The target is a redoxin domain-containing protein from Actinomycetes.

Target sequence: IRGLHCPVCRKQLSELDKRLTDLREAGVGRVVAVSMESAERSAQLVEQWHLDNLPVAHGLSEEAARDWGLHLSHAIKDGEPDVFNEPGMFVLDQDGTLFWSSVASMPFGRPAVDDLIAGLRFVQKHDYPARGAA

Starting nanobody, numbered sequentially: QVQLVESGGGLVQPGGSLRLSCAASGFTFSDFAMSWVRQAPGEGFEWVSSINLGGSTKDGDSAKGRFTTSRDDAKNTLYLQMSNLQPEDTGVYYCATTVTLGRYRLYLSWGQGTQVTVSS

Structure prediction before any mutation:
């Protein structure tokens, strides 16, 4: 996620926090939200957004964000950090192999939580393989 | 509420030993990897060691051969046994809940830290 300055991130994480049981039933063992935010701003985010169940990790480095293929942005207004990552979603197998990814250059156009859950249920039901590996 | 409380720090002479503890509450301790991280005066954070869910450890350069990390999931407690302490080991020692993202370690929650001072 982009960080505390992002209302679209707030909406997405608030929904994920309420839907963790649905994700578990669809075969997801662990869900973690990640940002480049400091520990202090990440704690504020968890408190202000009432994320009682969703683990939120902080301190994603610029190197790590680029290594995972995330886009980075500079601040365009005073409420934004100097540099931060744009959204990305990564679903991994138990051995850490990438199964499904979605990367955006904008705060918009993220996978809807219902679409993610439906896709994961399809994958689980049909033993559907990872695509995009050619 | 997630809480991590470190203890066992203090003043010790060079060559001495200390055992640090981290009491965890407010989450399912056995579901998370844990790390020890330290900060020397005026310096950045240095990773000391990590322990995964299965009890396997990885040590930073500063810990190799001298420090042993363990966990007791029944007591929700993380331990760091330090031996042969040197003045360079002086700093505040934190425990942190940890997640691995490929080769990168990320932290979710931090304790307040315990001071370790190695001085004659």
């Amino acid at each position: 996620i982009r960080g505390l300055h992002c209302p679209v991130c707030r909406k997405q994480l608030s929904e994920l926090d309420k839907r963790l049981t649905d994700l578990r039933e669809a075969g997801v063992g662990r869900v973690v939200a990640v940002s480049m935010e400091s520990a202090e701003r990440s704690a504020q985010l968890v408190e202000q957004w009432h994320l009682d169940n969703l683990p939120v990790a902080h301190g994603l480095s610029e190197e790590a964000a680029r290594d995972w293929g995330l886009h980075l942005s500079h601040a365009i207004k005073d409420g934004e950090p100097d540099v931060f990552n744009e959204p990305g979603m990564f679903v991994l197998d138990q051995d850490g192999t990438l199964f499904w990814s979605s990367v955006a250059s904008m705060p918009f156009g993220r996978p809807a939580v219902d679409d993610l859950i439906a896709g994961l249920r399809f994958v689980q039901k049909h033993d559907y393989p990872a695509r995009g590996a050619a | 509420q997630v809480q991590l409380v470190e203890s066992g720090g203090g003043l010790v002479q060079p060559g001495g030993s200390l055992r640090l503890s981290c009491a965890a509450s407010g989450f399912t301790f056995s579901d998370f990897a844990m790390s020890w991280v330290r900060q020397a005066p005026g310096e950045g954070f240095e990773w000391v060691s990590s322990i995964n869910l299965g009890g396997s450890t990885k040590d930073g350069d500063s810990a190799k051969g001298r420090f042993t990390t363990s966990r007791d999931d029944a007591k929700n407690t993380l331990y760091l046994q330090m031996s042969n302490l040197q003045p360079e080991d002086t700093g505040v020692y934190y425990c942190a809940t940890t997640v691995t993202l490929g080769r990168y370690r990320l932290y979710l929650s931090w304790g307040q830290g315990t001071q370790v001072t190695v001085s004659s």

All structures here are computed, and each replacement's effect is inferred from a predicted interface rather than measured.

## Variant 1: Ser56 and Leu101

Q: The starting nanobody is the first template. Its CDR2 Ser56 makes no steady contact, while CDR3 Leu101 rests against target Trp68. What do S56K and L101G do?

A: Predicted binding is much weaker, and no reliable pose emerges. Glycine removes a hydrophobic contact and loosens the loop, a plausible cause, though Lys56 may contribute.

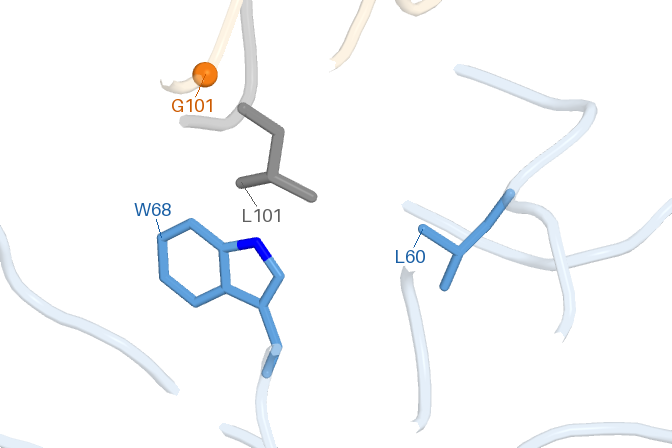
L101G overlaid on the template's pose near target Leu60 and Trp68, with the old side chain gray, the new orange and target residues blue. Here and below, any dashes link polar atoms that lie close in one sampled model; the text goes by what most predictions agree on, which may be fewer bonds.

## Variant 2: Leu101 and Leu108

Q: Binder Leu108, also in CDR3, lies against target Pro55, Val56 and Ala57. What if L108F accompanies L101S, at the contact with target Trp68?

A: The variant underperforms badly in silico and cannot be placed confidently. Small, polar serine seems a poor partner for tryptophan, but either replacement could be responsible.

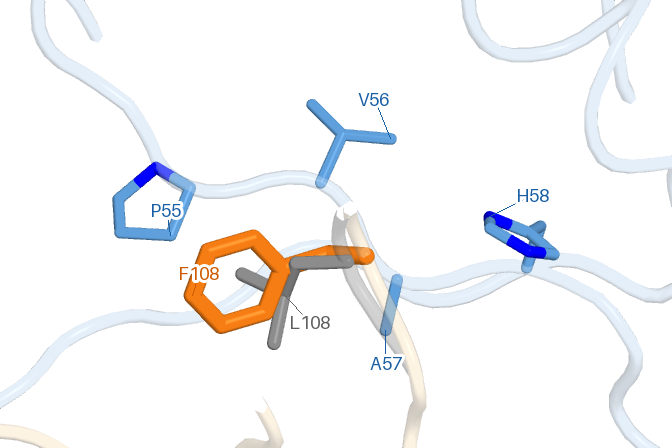
L108F overlaid on the template's pose beside target Pro55 to His58.

## Variant 3: Leu106 and Leu108

Q: CDR3 Leu106 nestles against target Val34, Ala57 and Leu60. How does L106A fare together with L108F?

A: Predicted binding is improved, and this becomes the template. Ala106 only grazes the target, while Phe108 keeps leucine's partners and adds target Val32, which binder Val99 releases. Binder Leu101 gains a backbone hydrogen bond to target Trp68, and binder Tyr104 reaches target Glu63. Shrinking one side chain while enlarging another may seat the loop better, though neither earns the credit alone.

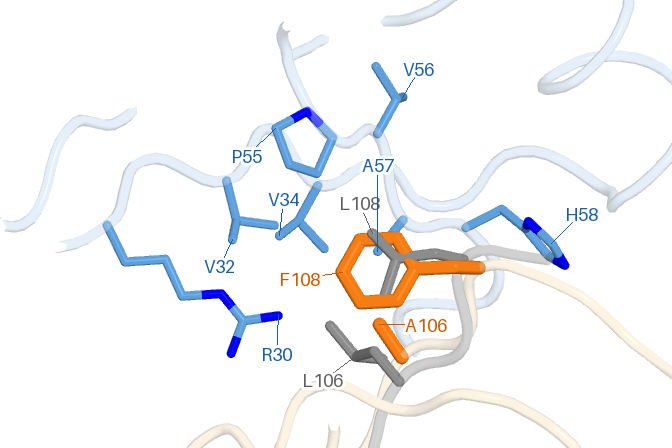
L106A and L108F near target Val32, Val34 and Pro55 to His58.

## Variant 4: Phe29 and Tyr104

Q: CDR3 Tyr104 lies along the target helix at Glu63, Ala64 and Asp67, hydrogen bonding to Asp67. CDR1 Phe29 has no steady partner. What follows from F29L and Y104I?

A: Predicted binding is sharply reduced, with no dependable pose. Isoleucine's side chain cannot make that hydrogen bond, and Leu29 might separately disturb the nanobody's own packing.

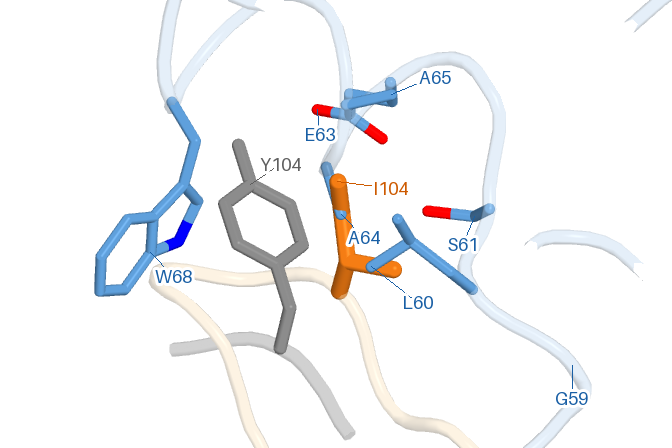
Y104I overlaid on the template's pose near target Glu63, Ala64 and Trp68.

## Variant 5: Tyr104 and Ala106

Q: Binder Tyr104 bonds to target Asp67, and Ala106 skims target Val34, Ala57, His58 and Leu60. What about Y104D with A106D?

A: The pair is expected to hurt greatly, and the placement becomes uncertain. Asp104 would probably face repulsion from the acidic helix, while Asp106 would bring charge to a largely hydrophobic patch.

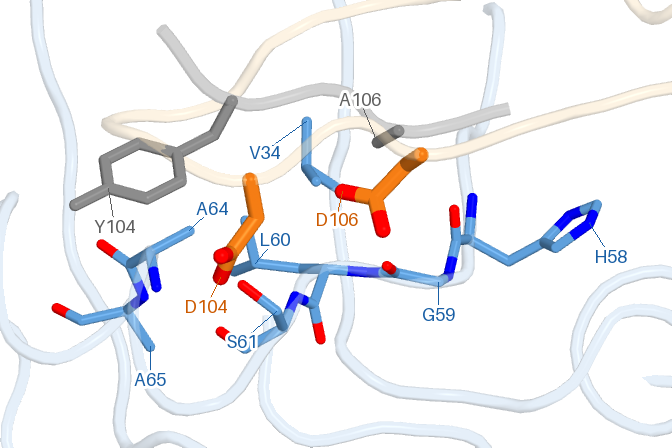
Y104D and A106D overlaid on the template's pose near target Val34, Leu60 and Ala64.

## Variant 6: Leu101 and Tyr104

Q: Binder Leu101 touches and hydrogen bonds to target Trp68, and Tyr104 meets the acidic helix. How do L101I and Y104R compare?

A: They underperform by a wide margin in silico, yielding no trustworthy pose. Complementary charge is apparently not enough here: arginine may fit poorly, or isoleucine's branching near the backbone may distort the loop.

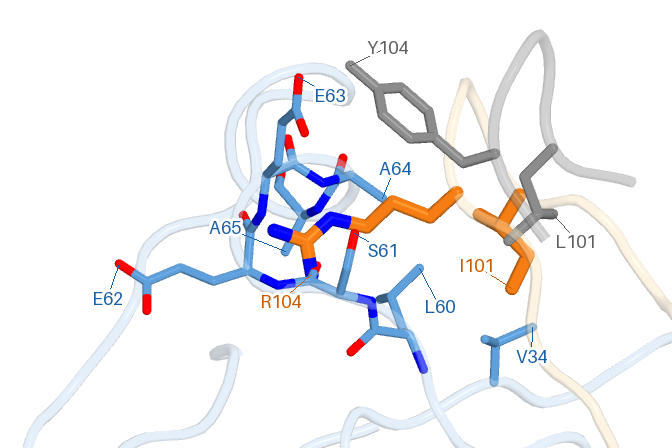
L101I and Y104R overlaid on the template's pose near target Leu60 to Ala65.

## Variant 7: Tyr104

Q: What does Y104H alone do, where tyrosine contacts target Glu63, Ala64 and Asp67?

A: Predicted binding is stronger, so His104 joins the template. It keeps all three partners and the hydrogen bond to Asp67, so the contacts do not explain the gain. A smaller ring that still donates a hydrogen bond may simply fit better.

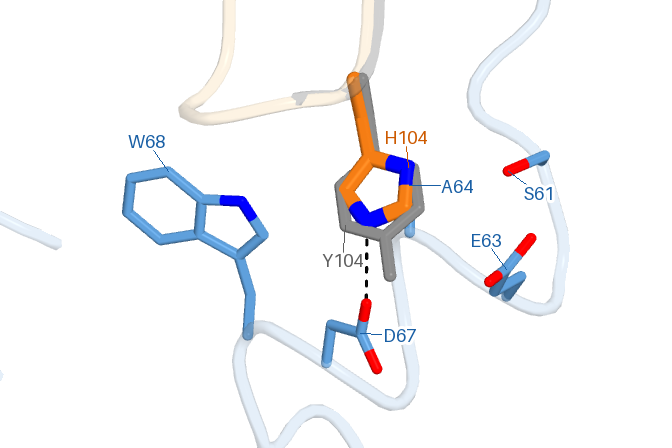
Y104H beside target Glu63, Ala64, Asp67 and Trp68.

## Variant 8: Ala106

Q: Binder Ala106 brushes the target around Val34 and Leu60. What is the effect of A106T?

A: Predicted binding is far weaker. The pose shifts: Thr106 touches and hydrogen bonds to target Trp68, and binder Asp31 and Leu53 meet target Arg30. Meanwhile binder Arg103 loses its salt bridge to target Asp67, and binder Leu101 and Tyr107 each lose a backbone hydrogen bond. Polar, branched threonine seems to trade established contacts for poorer ones.

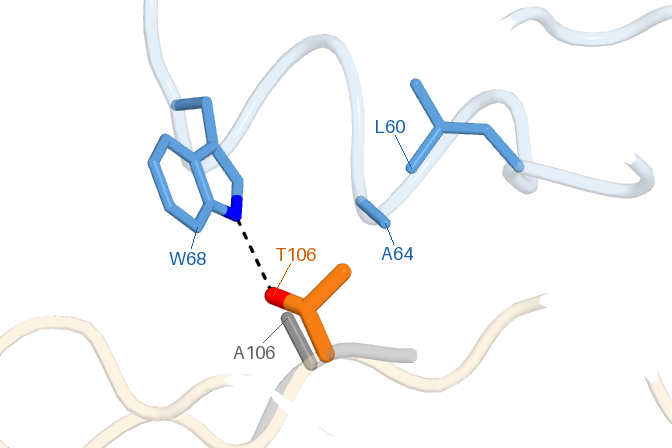
A106T near target Leu60, Ala64 and Trp68, with the old binder overlaid on the new pose.

## Variant 9: Phe32 and His104

Q: CDR1 Phe32 only grazes target Arg30, while binder His104 bonds to target Asp67. What happens with F32T and H104I?

A: Predicted binding is greatly reduced, leaving no credible pose. Ile104 recurs from variant 4, which points toward the missing hydrogen bond without clearing Thr32.

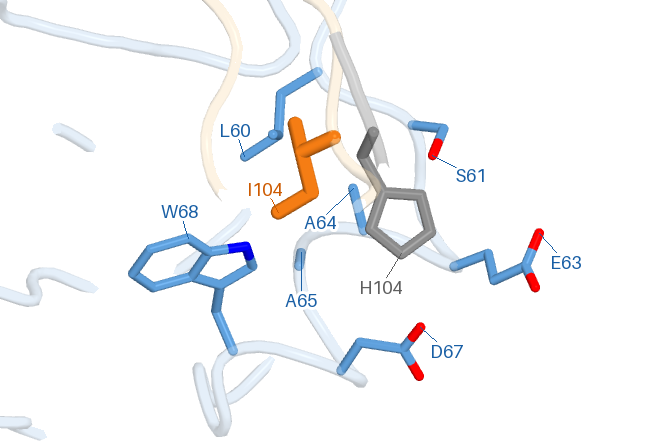
H104I overlaid on the template's pose near target Glu63, Ala64 and Asp67.

## Variant 10: Leu101 and His104

Q: Binder Leu101 holds target Trp68, and His104 sits against target Glu63, Ala64 and Asp67. What do L101W and H104F bring?

A: They are expected to hurt considerably. In a shifted pose, Trp101 meets target Leu92, Phe104 moves to target Val34, Leu60 and Trp68, and binder Arg103 loses its salt bridge to target Glu63. Lacking a polar group, phenylalanine may prefer hydrophobic neighbours, though tryptophan's bulk could also drive the move.

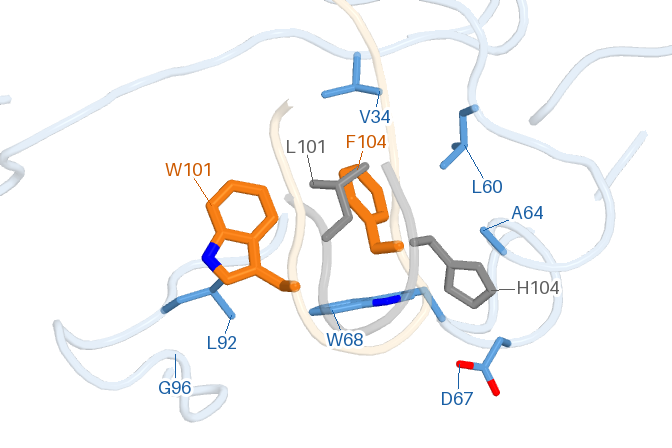
L101W and H104F among target Val34, Leu60, Trp68 and Leu92.

## Variant 11: Phe32 and Leu53

Q: Binder Phe32 lightly touches target Arg30, and CDR2 Leu53 has no steady contact. What comes of F32E with L53T?

A: The variant outperforms the template in silico and takes its place. Glu32 forms a salt bridge with target Arg30, while Thr53 still has no regular partner. The new charge pair is the likelier explanation, although it is not tested alone.

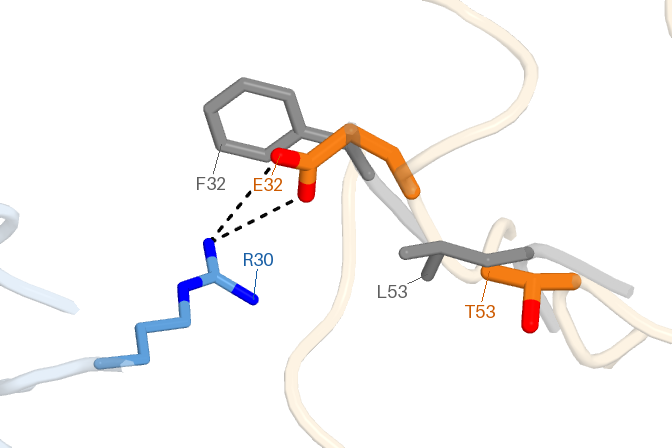
F32E and L53T, shown with target Arg30.

## Variant 12: Phe108

Q: Binder Phe108 covers target Val32, Pro55, Val56 and Ala57. How does F108W fare?

A: Predicted binding is much weaker. Trp108 retains only target Pro55 and Ala57, and binder Val99 takes over target Val32. The larger ring probably cannot settle into this hydrophobic patch as phenylalanine does.

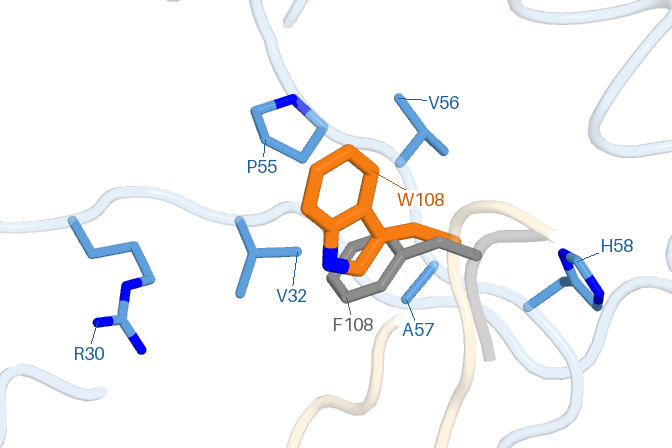
F108W beside target Val32 and Pro55 to His58.

## Variant 13: Tyr107

Q: CDR3 Tyr107 hydrogen bonds with target His58, including a backbone-to-backbone bond to that strand. What does Y107G do?

A: It is expected to hurt severely, and no convincing pose remains. Glycine has the necessary backbone atoms, but its flexibility may leave them poorly positioned for pairing.

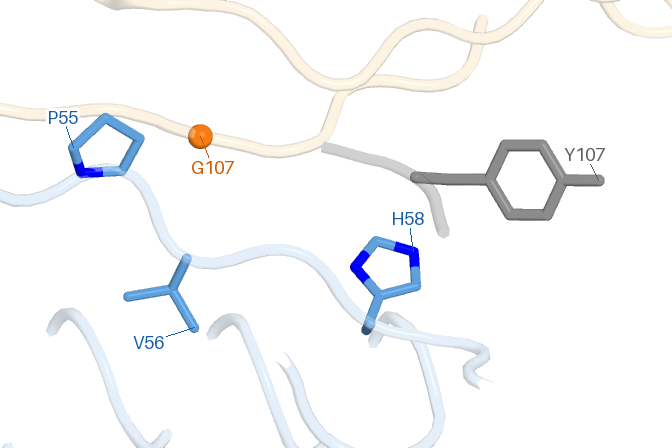
Y107G overlaid on the template's pose near target Pro55, Val56 and His58.

## Variant 14: Ala106 and Tyr107

Q: Binder Ala106 skims the target beside Tyr107, the partner of target His58. What about A106L with Y107H?

A: Predicted binding is heavily reduced. The nanobody adopts a different pose, with Leu106 against target Trp68 and His107 merely brushing target Val34, His58, Gly59 and Leu60. Leu106 allows strand pairing in the starting design, so His107 or crowding with Phe108 may be responsible.

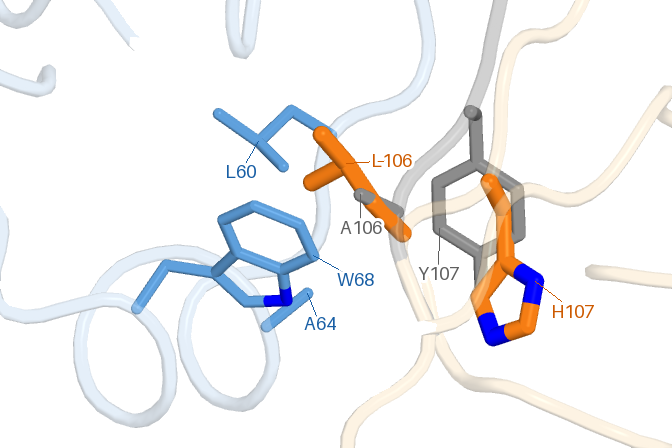
A106L and Y107H near target Leu60, Ala64 and Trp68, with the old binder overlaid on the new pose.

## Variant 15: Ala106

Q: Binder Ala106 still only skims target Val34, Ala57, His58 and Leu60. What does A106T do now that the template carries Glu32 and Thr53?

A: It again underperforms badly in silico, this time without a reliable pose. Threonine appears unsuitable here in both backgrounds.

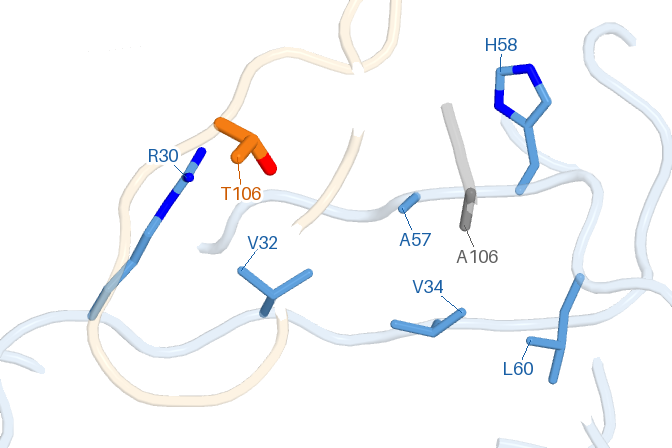
A106T overlaid on the template's pose near target Val34, Ala57, His58 and Leu60.

## Variant 16: Glu32 and Arg103

Q: Binder Glu32 forms a salt bridge with target Arg30, as CDR3 Arg103 does with target Glu63 and Asp67. What follows from E32W and R103W?

A: Predicted binding is far weaker. Trp32 lies against target Arg30, Val32 and Pro55, and binder Asp31 gains a backbone hydrogen bond to Arg30, but Trp103 finds no steady partner. The added contacts apparently cannot repay the lost salt bridges.

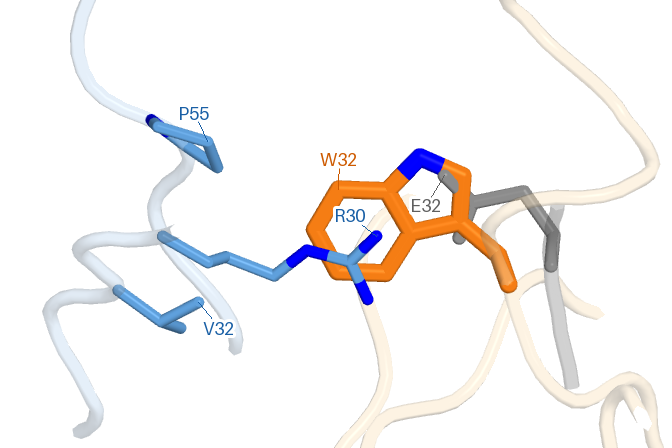
E32W beside target Arg30, Val32 and Pro55.

## Variant 17: His104 and Phe108

Q: Binder His104 bonds to target Asp67, and Phe108 spans target Val32 and Pro55 to Ala57. How do H104I and F108L fare?

A: Predicted binding is greatly reduced. Ile104 turns to target Leu60 and Trp68, and Leu108 misses target Val32. Binder Leu101 picks up target Leu92 but loses its hydrogen bond to Trp68. Like phenylalanine, isoleucine at 104 seems drawn away from the acidic residues, though both replacements may contribute.

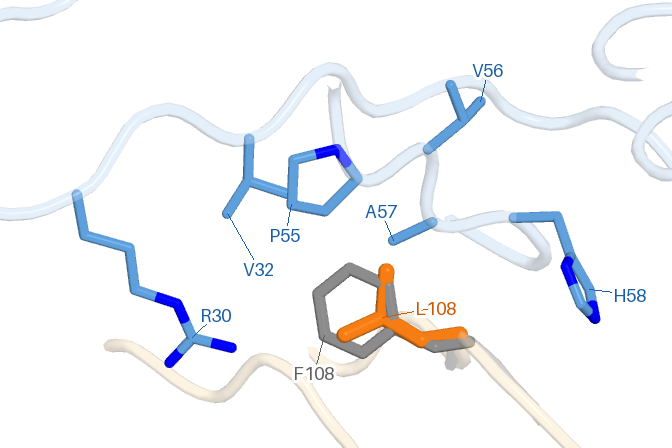
F108L beside target Val32 and Pro55 to His58.

## Variant 18: Tyr107

Q: Binder Tyr107 pairs through its backbone with target His58. What is the effect of Y107M?

A: Predicted binding is much weaker, with no dependable placement. Backbone contacts alone do not explain this. Taken with glycine and histidine, it suggests that tyrosine's side chain helps shape the loop.

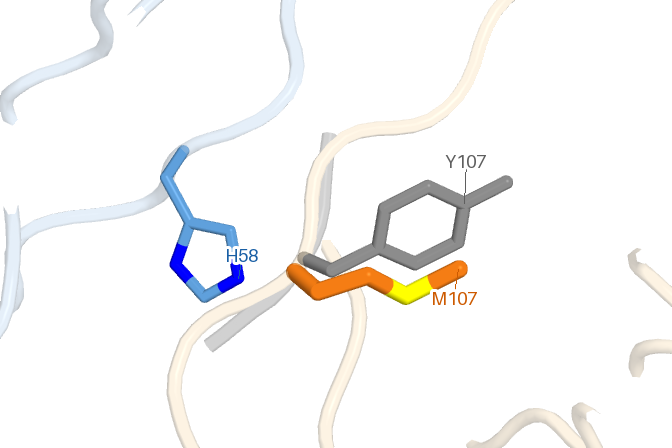
Y107M overlaid on the template's pose beside target His58.

## What the target wants

Variant 11 is the best design, with predicted binding far stronger than at the start and a confidently modelled interface. It carries F32E, L53T, Y104H, L106A and L108F.

Final sequence: QVQLVESGGGLVQPGGSLRLSCAASGFTFSDEAMSWVRQAPGEGFEWVSSINTGGSTKDGDSAKGRFTTSRDDAKNTLYLQMSNLQPEDTGVYYCATTVTLGRHRAYFSWGQGTQVTVSS

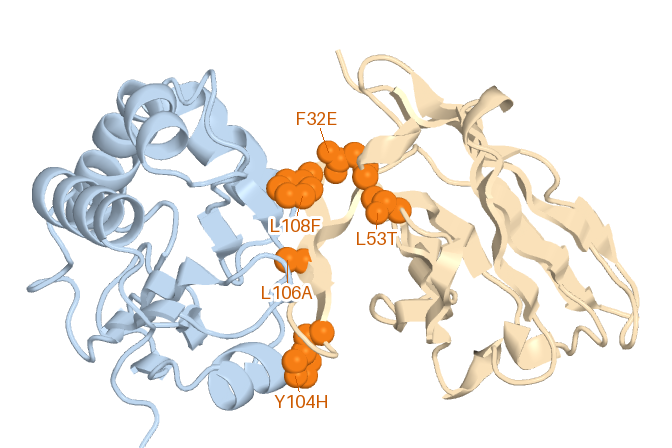
The final complex, with the target pale blue, the binder pale orange and side chains that differ from the start as orange spheres.

The predictions favor a CDR3 that grips both a helix and a strand. Against the target helix, they favor binder Leu101 on Trp68, positively charged Arg103 between Glu63 and Asp67, and a hydrogen-bonding ring at 104, with histidine ahead of tyrosine. Along the target strand, binder Tyr107 and framework Trp110 bond to His58, while Phe108, accompanied by small Ala106, covers the hydrophobic patch from Val32 to Ala57. In CDR1, acidic Glu32 complements target Arg30.

The predictions disfavor threonine at binder position 106, tryptophan at 108, and glycine or methionine at 107. On less certain evidence from paired replacements, they also argue against changing Leu101, giving up the salt bridges, or putting a purely hydrophobic residue, aspartate or arginine at 104.